Engineer: The target is a carboxymuconolactone decarboxylase family protein from Vibrionaceae: MSERYLKGAEKLNELEPNGANNLIDAFNEVCPDLAKYTIEYPFGDILQRDGLDYRTRELVTIAALTALGNCQPQLNGHINGALNIGCTQKEITEVILQMSVYAGFPAAINGMTVAKEVFESRNEISV

The starting antibody Fv, numbered sequentially along each chain, is: VH: QVQLVQSGAEVKKPGASVKVSCKASGYTFTFYNLHWVRQAPGQGLEWMGYIQIIFNHAKYNEKFRGKATMTSDTSASTAYMELSSLRSDDTAVYYCARELNNRGLLAYWGQGTTVTVSS VL: DIVMTQSPSTLSASVGDRVTITCKASQDIKKYLAWYQQKPGKAPKLLISDGKKRLSGVPSRFSGSGSGTEFTLTISSLQPDDFATYFCQQYISSPYTFGQGTKLEIK

Structure prediction before any mutation:
Amino acid sequence: MSERYLKGAEKLNELEPNGANNLIDAFNEVCPDLAKYTIEYPFGDILQRDGLDYRTRELVTIAALTALGNCQPQLNGHINGALNIGCTQKEITEVILQMSVYAGFPAAINGMTVAKEVFESRNEISV
Amino acid sequence: QVQLVQSGAEVKKPGASVKVSCKASGYTFTFYNLHWVRQAPGQGLEWMGYIQIIFNHAKYNEKFRGKATMTSDTSASTAYMELSSLRSDDTAVYYCARELNNRGLLAYWGQGTTVTVSS
Amino acid sequence: DIVMTQSPSTLSASVGDRVTITCKASQDIKKYLAWYQQKPGKAPKLLISDGKKRLSGVPSRFSGSGSGTEFTLTISSLQPDDFATYFCQQYISSPYTFGQGTKLEIK
């Protein structure tokens, strides 16, 4: 395995504890390279760069997925991941609310609906 | 509220098959993997596998490969597990369970479906 | 496959006792261990995640500790409602295996 892959898998697993394996499991029979490239490039290359810390990068990702729309499963995963690495619910809701300005209220409402589901699910765990 | 409601108890003869259903409500069905866990009478819990609903892709515990087939119908928010070529040692309670935050952690459980295989 | 071994298999105790159940993993599972409670005829109930995090609504008398390969569930003052079977489960990698269970019985 490449160094990009190993670093990418570690980075992804910080976000989602079984994330790399889940991705491989999903596509290994159909297109293993999709899983490999998703690990190597976003997580192994881009998210390894200096300039923005992981928390900031996840907030940017949430903004982008909210604005794009039609990415609700990925948005769900990244909101969960952002909370796992130390982003707050307040930070996440502010990011999504800001997308009402740049992507319109339908995108913001759809994104906030996903966030609400994540927050409700996590409120069932005592810290 | 997250709820998983399973189909009713089944009594089958050896060699038959059975299809257990698990109807989900209270959450976005495609967002979370569903797992199947069995418990033979007086025994512990055995993880059978999971289905990644969004991809309609199942991963099986090797022990149950060829025995179990896990599928889903997103339009009905329902997961299925079919057991083929039933034997008496397939007698068990079968549970569906939903992951918490896609971490393999089973926070929400169905009520269980008893499958009895007898001559 | 990661083998999860619980001890003891059966534990007899009285109301008010402090009890401890141990779970050993055959390889390093870091913090990724859950504890479940199961009463006869009922589905398992998730009590603790990540080795030590109680779920909402789980009484504070339940606590978990450990990491790596050895984990412990402790009930600090046993109540009548706590007589049940307890399972550990690793969720670091599939197959997501369970321990064989510990039956907690009234003495």

Analyst: Every structure and outcome here comes from a computational prediction, not from a measurement.

Engineer: True or false: tyrosine in place of light-chain Ser94 boosts predicted affinity.

Analyst: True, predicted affinity goes up, and this mutant becomes the working design. The starting antibody has no reliable placement on the target. Now Tyr94, in CDR-L3, rests against target Asn18 and hydrogen-bonds to Asn22. Its ring probably supplies reach and surface that serine lacks.

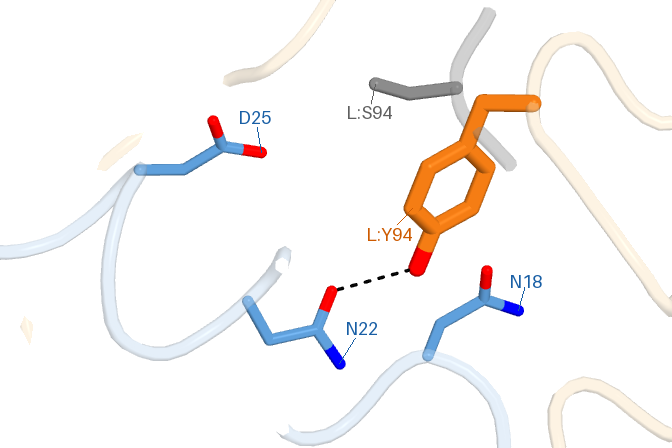
Tyrosine in place of light-chain Ser94 near target Asn18, Asn22 and Asp25, with the old side chain gray, the new orange and target residues blue. In every panel, a dashed line is a polar contact in that particular model; only those that persist from model to model count as bonds in the text.

Engineer: Does threonine in place of heavy-chain Phe31 make a stronger predicted partner than the working design?

Analyst: No, a much weaker one is predicted, so Phe31 stays. This CDR-H1 ring lies against target Gln72, Pro73, Asn76 and Glu117. The mutant has no dependable pose, perhaps because threonine is too small to cover that helical patch.

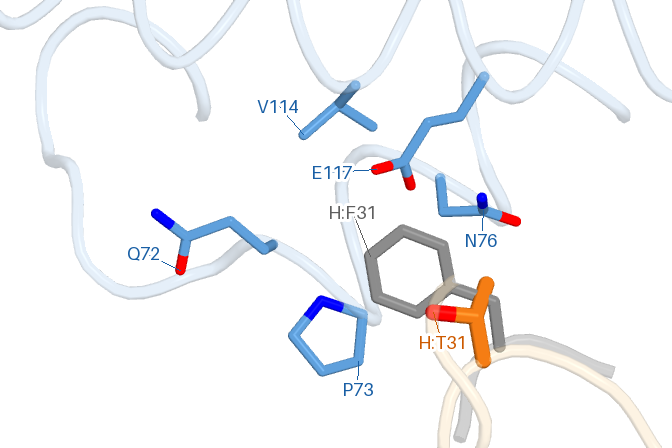
Threonine in place of heavy-chain Phe31, with target Gln72, Pro73, Asn76 and Glu117.

Engineer: Is modelled binding lower or higher with histidine in place of heavy-chain Lys59?

Analyst: Modelled binding is lower, and the mutation is dropped. Lys59, in CDR-H2, forms a salt bridge with target Asp25, while the mutant's placement is uncertain. Histidine is shorter and mostly neutral, so it probably cannot sustain that pairing.

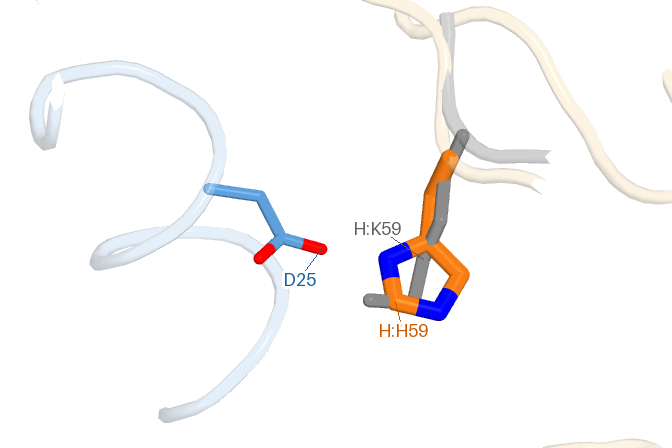
Histidine in place of heavy-chain Lys59, with target Asp25.

Engineer: True or false: aspartate in place of light-chain Tyr32, with tyrosine in place of light-chain Leu55, raises computed affinity.

Analyst: False; computed affinity goes down, and neither is kept. Tyr32, in CDR-L1, sits against target Pro17, while Leu55, in CDR-L2, only grazes target Asn123, Glu124 and Ile125. The mutant has no convincing pose. Losing an aromatic ring against proline is a plausible cost, but either mutation could be responsible.

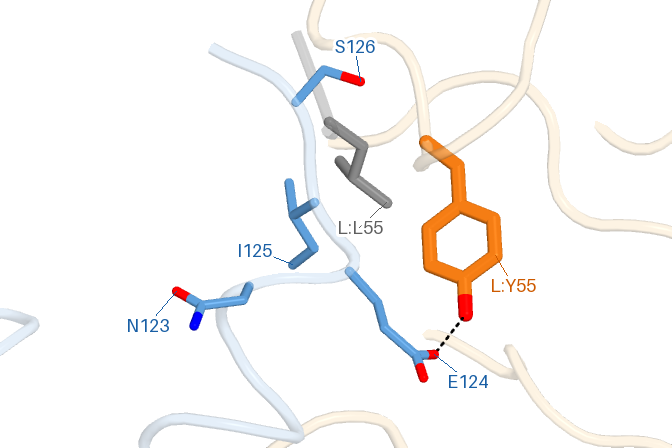
Tyrosine in place of light-chain Leu55, with target Asn123, Glu124, Ile125 and Ser126.

Engineer: Would arginines in place of heavy-chain His57 and Lys59 make a stronger predicted partner?

Analyst: Yes, a stronger partner is predicted, and both join the working design. His57, in CDR-H2, contacts target Asp25 and Ala26 and hydrogen-bonds to the Asp25 backbone. Arg57 keeps that bond, adding a hydrogen bond to target Asn28 and a salt bridge with Glu29. Arg59 preserves the salt bridge to target Asp25 and also lies against it, while heavy-chain Tyr50 gains a hydrogen bond to the same aspartate. Long, positive side chains appear to suit this acidic stretch, though neither arginine can be credited alone.

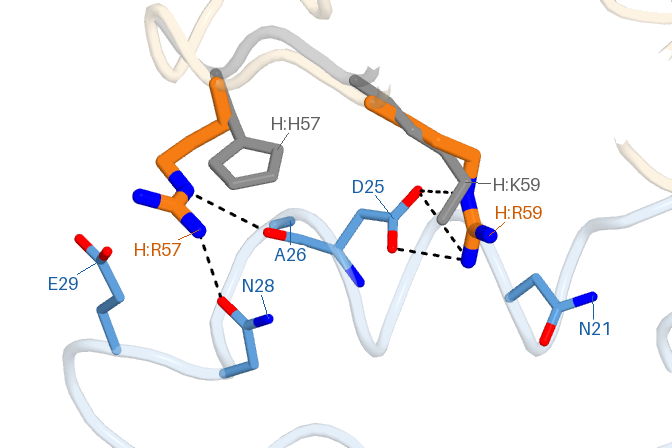
Arginines in place of heavy-chain His57 and Lys59, with target Asp25, Ala26, Asn28 and Glu29.

Engineer: Is expected binding lower or higher with arginine in place of light-chain Tyr32 and proline in place of light-chain Ile92?

Analyst: Expected binding is far lower, so both are discarded. Tyr32 covers target Pro17, and Ile92, in CDR-L3, just brushes target Asn18. The mutant cannot be placed with confidence. Removing the ring may again hurt, and proline could distort CDR-L3, but the effects are not separated.

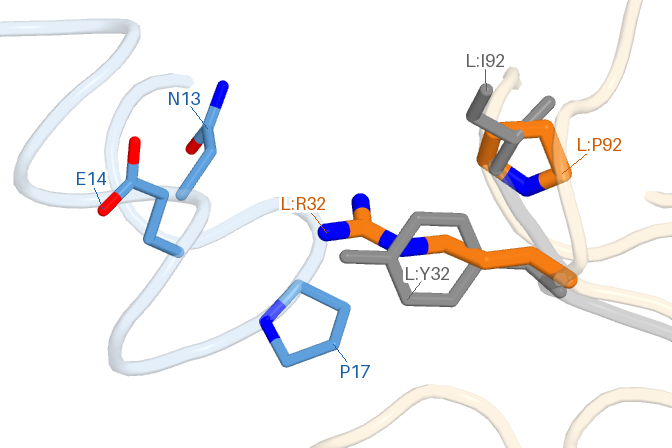
Arginine in place of light-chain Tyr32 and proline in place of light-chain Ile92, with target Asn13, Glu14 and Pro17.

Engineer: True or false: arginine in place of light-chain Ser49, with lysine in place of light-chain Tyr94, improves predicted affinity.

Analyst: False; predicted affinity falls sharply, and the working design stands. Ser49, in the framework, scarcely reaches target Glu124, whereas Tyr94 lies against target Asn18 and Asn21 and hydrogen-bonds to Asn22. No reliable pose remains. Given tyrosine's earlier benefit, its loss is the likelier cause, though a bulky Arg49 may contribute.

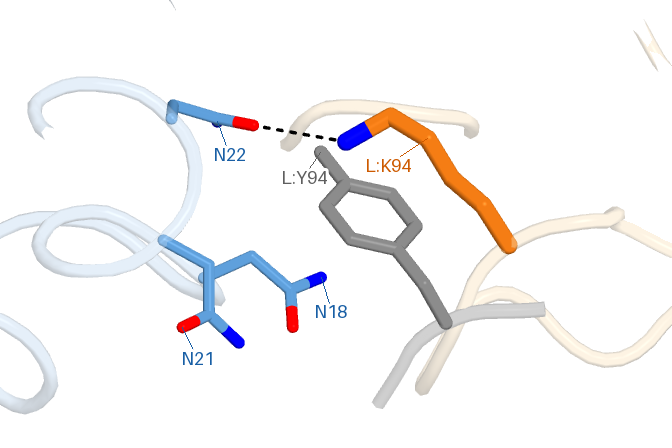
Lysine in place of light-chain Tyr94, with target Asn18, Asn21 and Asn22.

Engineer: Do phenylalanine in place of light-chain Arg54 and asparagine in place of light-chain Ser93 give a stronger modelled partner?

Analyst: Yes, the modelled partner is stronger, and both carry forward. Arg54, in CDR-L2, shares a backbone hydrogen bond with target Ile125, whereas Phe54 merely skims target Val127. Position 93, in CDR-L3, grazes target Asn18 either way. These contacts do not explain the gain, which may be indirect. Heavy-chain Tyr32 gains a hydrogen bond to target Asn80, light-chain Leu55 settles against target Ile125, and heavy-chain Arg103 no longer sits near the like charge of target Arg122.

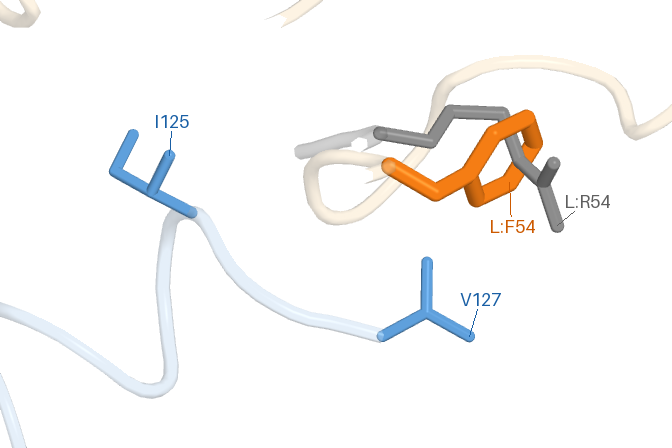
Phenylalanine in place of light-chain Arg54, with target Ile125 and Val127.

Engineer: Is computed binding lower or higher with tyrosines in place of heavy-chain Arg57 and light-chain Leu55?

Analyst: Computed binding is much lower, and neither is adopted. Tyr57 only leans on target Asp25, giving up arginine's salt bridge to Glu29 and its hydrogen bonds to Asn28 and the Asp25 backbone. Tyr55 keeps leucine's contact with target Ile125 and adds Glu124. Elsewhere some contacts form, but hydrogen bonds to target Asn80 and Asn84 disappear. Losing the arginine's network probably matters, although Tyr55 now features in two unfavorable pairs.

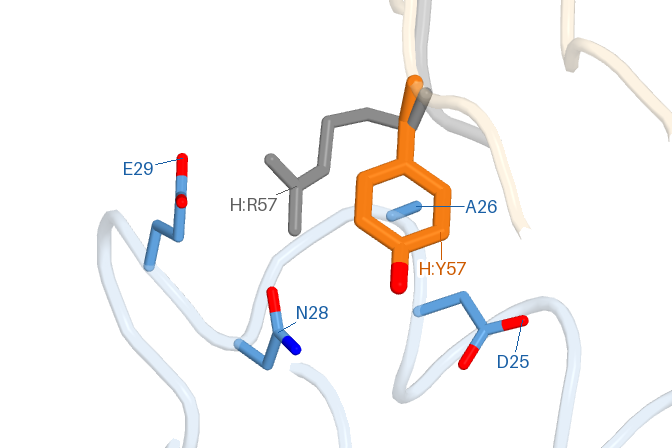
Tyrosine in place of heavy-chain Arg57, with target Asp25, Ala26, Asn28 and Glu29.

Engineer: True or false: glycine in place of heavy-chain Asn101 increases expected affinity.

Analyst: True, expected affinity rises, and Gly101 is kept. Asn101, in CDR-H3, hydrogen-bonds to target Asn84 and rests on Arg122, while glycine makes only glancing contact with target Asn80, Ser121 and Arg122. Heavy-chain Arg103 also returns near target Arg122, and light-chain Ile92 loses a backbone hydrogen bond to target Asn18. The contacts do not account for the improvement; glycine may let the loop adopt a less strained shape.

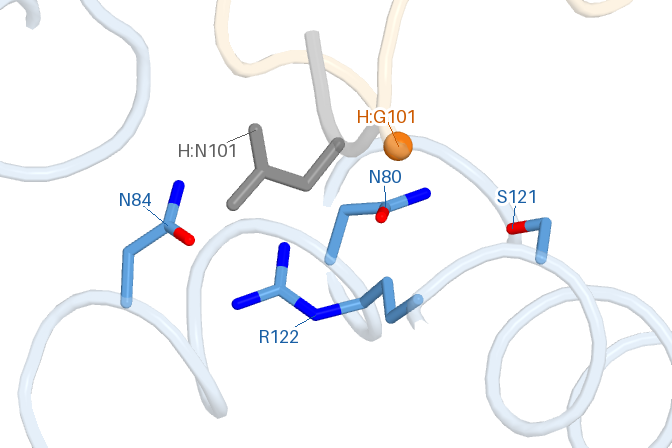
Glycine in place of heavy-chain Asn101, with target Asn80, Asn84, Ser121 and Arg122.

Engineer: Does tyrosine in place of heavy-chain Ile54 make a stronger predicted partner?

Analyst: No, a roughly equivalent one is predicted, so Ile54 remains. Either side chain at this CDR-H2 position sits against target Pro73, and the larger ring appears to add nothing useful.

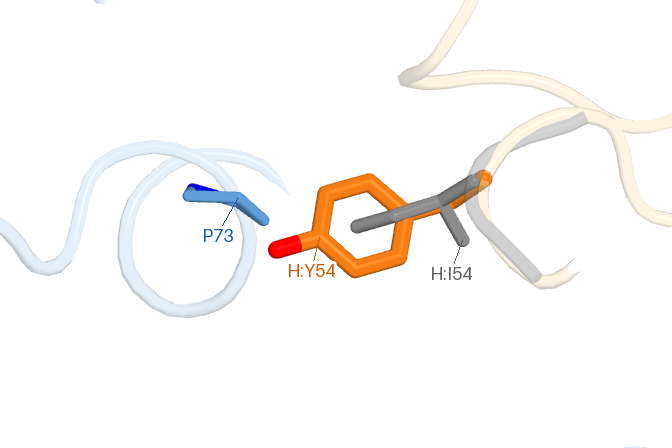
Tyrosine in place of heavy-chain Ile54, with target Pro73.

Engineer: Is modelled binding lower or higher with threonine in place of heavy-chain Gln52?

Analyst: Modelled binding is lower, and Gln52 stays. This CDR-H2 glutamine hydrogen-bonds to the backbone of target Asn22. Threonine makes no consistent contact, presumably because it is too short, and heavy-chain Tyr50 also stops resting against that asparagine.

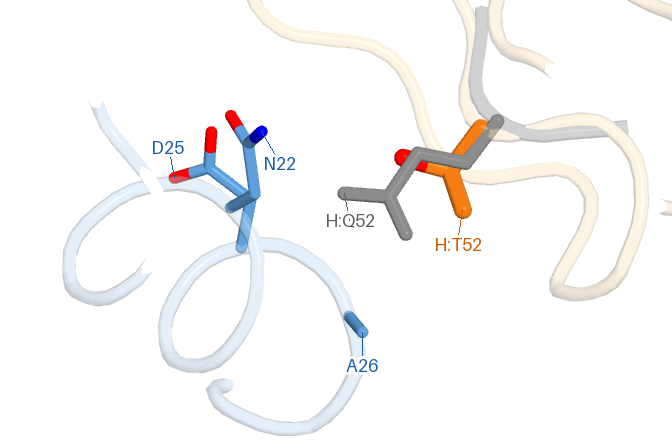
Threonine in place of heavy-chain Gln52, with target Asn22, Asp25 and Ala26.

Engineer: True or false: phenylalanine in place of heavy-chain Leu105 boosts computed affinity.

Analyst: True, computed affinity goes up, and Phe105 enters the working design. Neither residue at this CDR-H3 position consistently touches the target. However, heavy-chain Tyr32 and Gln52 now pack against target Asn76 and Ala26 respectively, and light-chain Ser56 gains a backbone hydrogen bond with target Ile125. The ring may help position the binding loops from within the antibody.

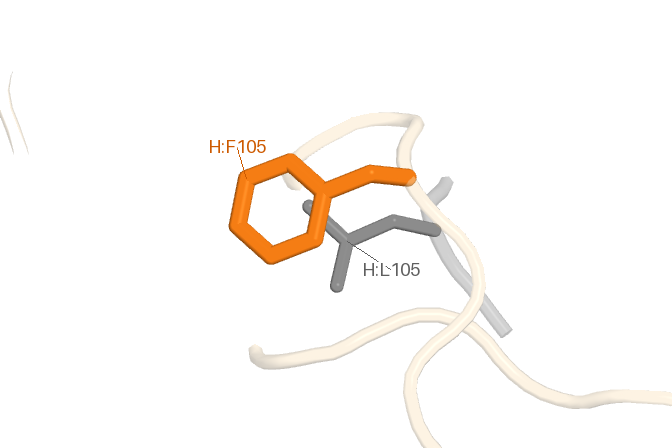
Phenylalanine in place of heavy-chain Leu105, with no target residue near enough to be drawn.

Engineer: Would asparagine in place of heavy-chain Phe31 and tyrosine in place of heavy-chain Asn102 give a stronger expected partner?

Analyst: No, a weaker one is expected, and both are dropped. Asn31 keeps contact with target Asn76 but loses Gln72 and Pro73. Tyr102, in CDR-H3, retains contact with target Glu16, reaches Gly77 and hydrogen-bonds to Asn76. Meanwhile, heavy-chain Tyr32 and Gln52 lose their new packing, and Arg57 loses its bond to the target Asp25 backbone. The threonine mutant suggests that removing Phe31 is the main cost; the effect of Tyr102 alone is unknown.

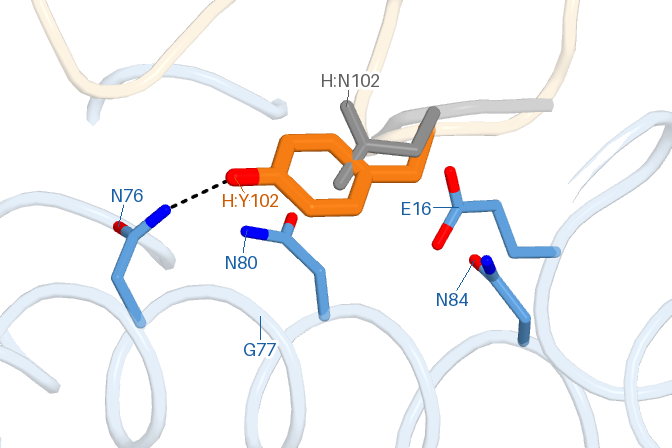
Tyrosine in place of heavy-chain Asn102, with target Glu16, Asn76 and Gly77.

Engineer: Is predicted binding lower or higher with leucine in place of heavy-chain Tyr32?

Analyst: Predicted binding is far lower, so the tyrosine stays. From CDR-H1, it lies against target Asn76 and hydrogen-bonds to both Asn76 and Asn80. Leucine has no hydroxyl and only brushes target Ser121. Neighboring heavy-chain Phe31 also leaves target Gln72 and Pro73 while gaining Glu117, suggesting that tyrosine helps hold this loop in position.

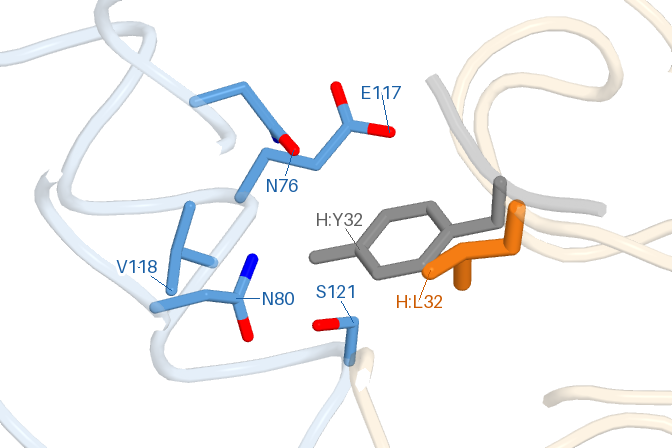
Leucine in place of heavy-chain Tyr32, with target Asn76, Asn80 and Ser121.

Engineer: Which design is best overall?

Analyst: The one with heavy-chain Arg57, Arg59, Gly101 and Phe105, plus light-chain Phe54, Asn93 and Tyr94. It has a confidently modelled interface and is predicted to bind far better than the start: VH: QVQLVQSGAEVKKPGASVKVSCKASGYTFTFYNLHWVRQAPGQGLEWMGYIQIIFNRARYNEKFRGKATMTSDTSASTAYMELSSLRSDDTAVYYCARELGNRGFLAYWGQGTTVTVSS VL: DIVMTQSPSTLSASVGDRVTITCKASQDIKKYLAWYQQKPGKAPKLLISDGKKFLSGVPSRFSGSGSGTEFTLTISSLQPDDFATYFCQQYINYPYTFGQGTKLEIK

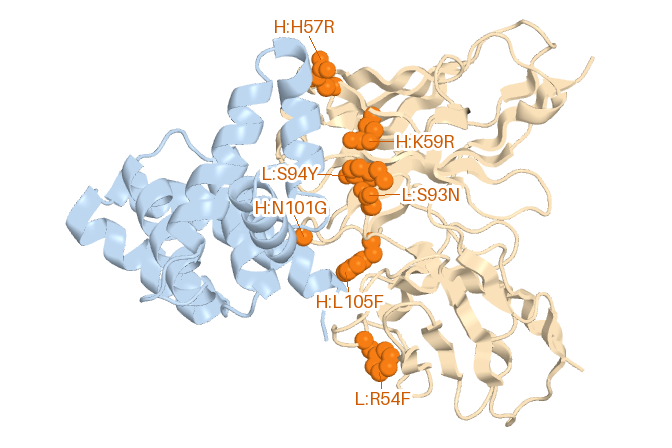
The final complex, with the target pale blue, the binder pale orange and side chains that differ from the start as orange spheres.

Engineer: What does this target want from a binder?

Analyst: The predictions favor aromatic rings against its prolines and asparagines. Heavy-chain Phe31 covers target Gln72, Pro73 and Asn76, and light-chain Tyr32 meets target Pro17. Tyrosines that also hydrogen-bond suit heavy-chain position 32, facing target Asn76 and Asn80, and light-chain position 94, facing target Asn22.

Around target Asp25 and Glu29, they favor the arginine pair at heavy-chain positions 57 and 59, with Gln52 reaching the nearby target backbone. In CDR-H3, Gly101 and Phe105 are preferred, apparently for indirect reasons, while heavy-chain position 54 accepts isoleucine or tyrosine.

They argue against replacing those contact rings with small, aliphatic or charged side chains, shortening heavy-chain Gln52, or removing positive charge opposite the acidic stretch.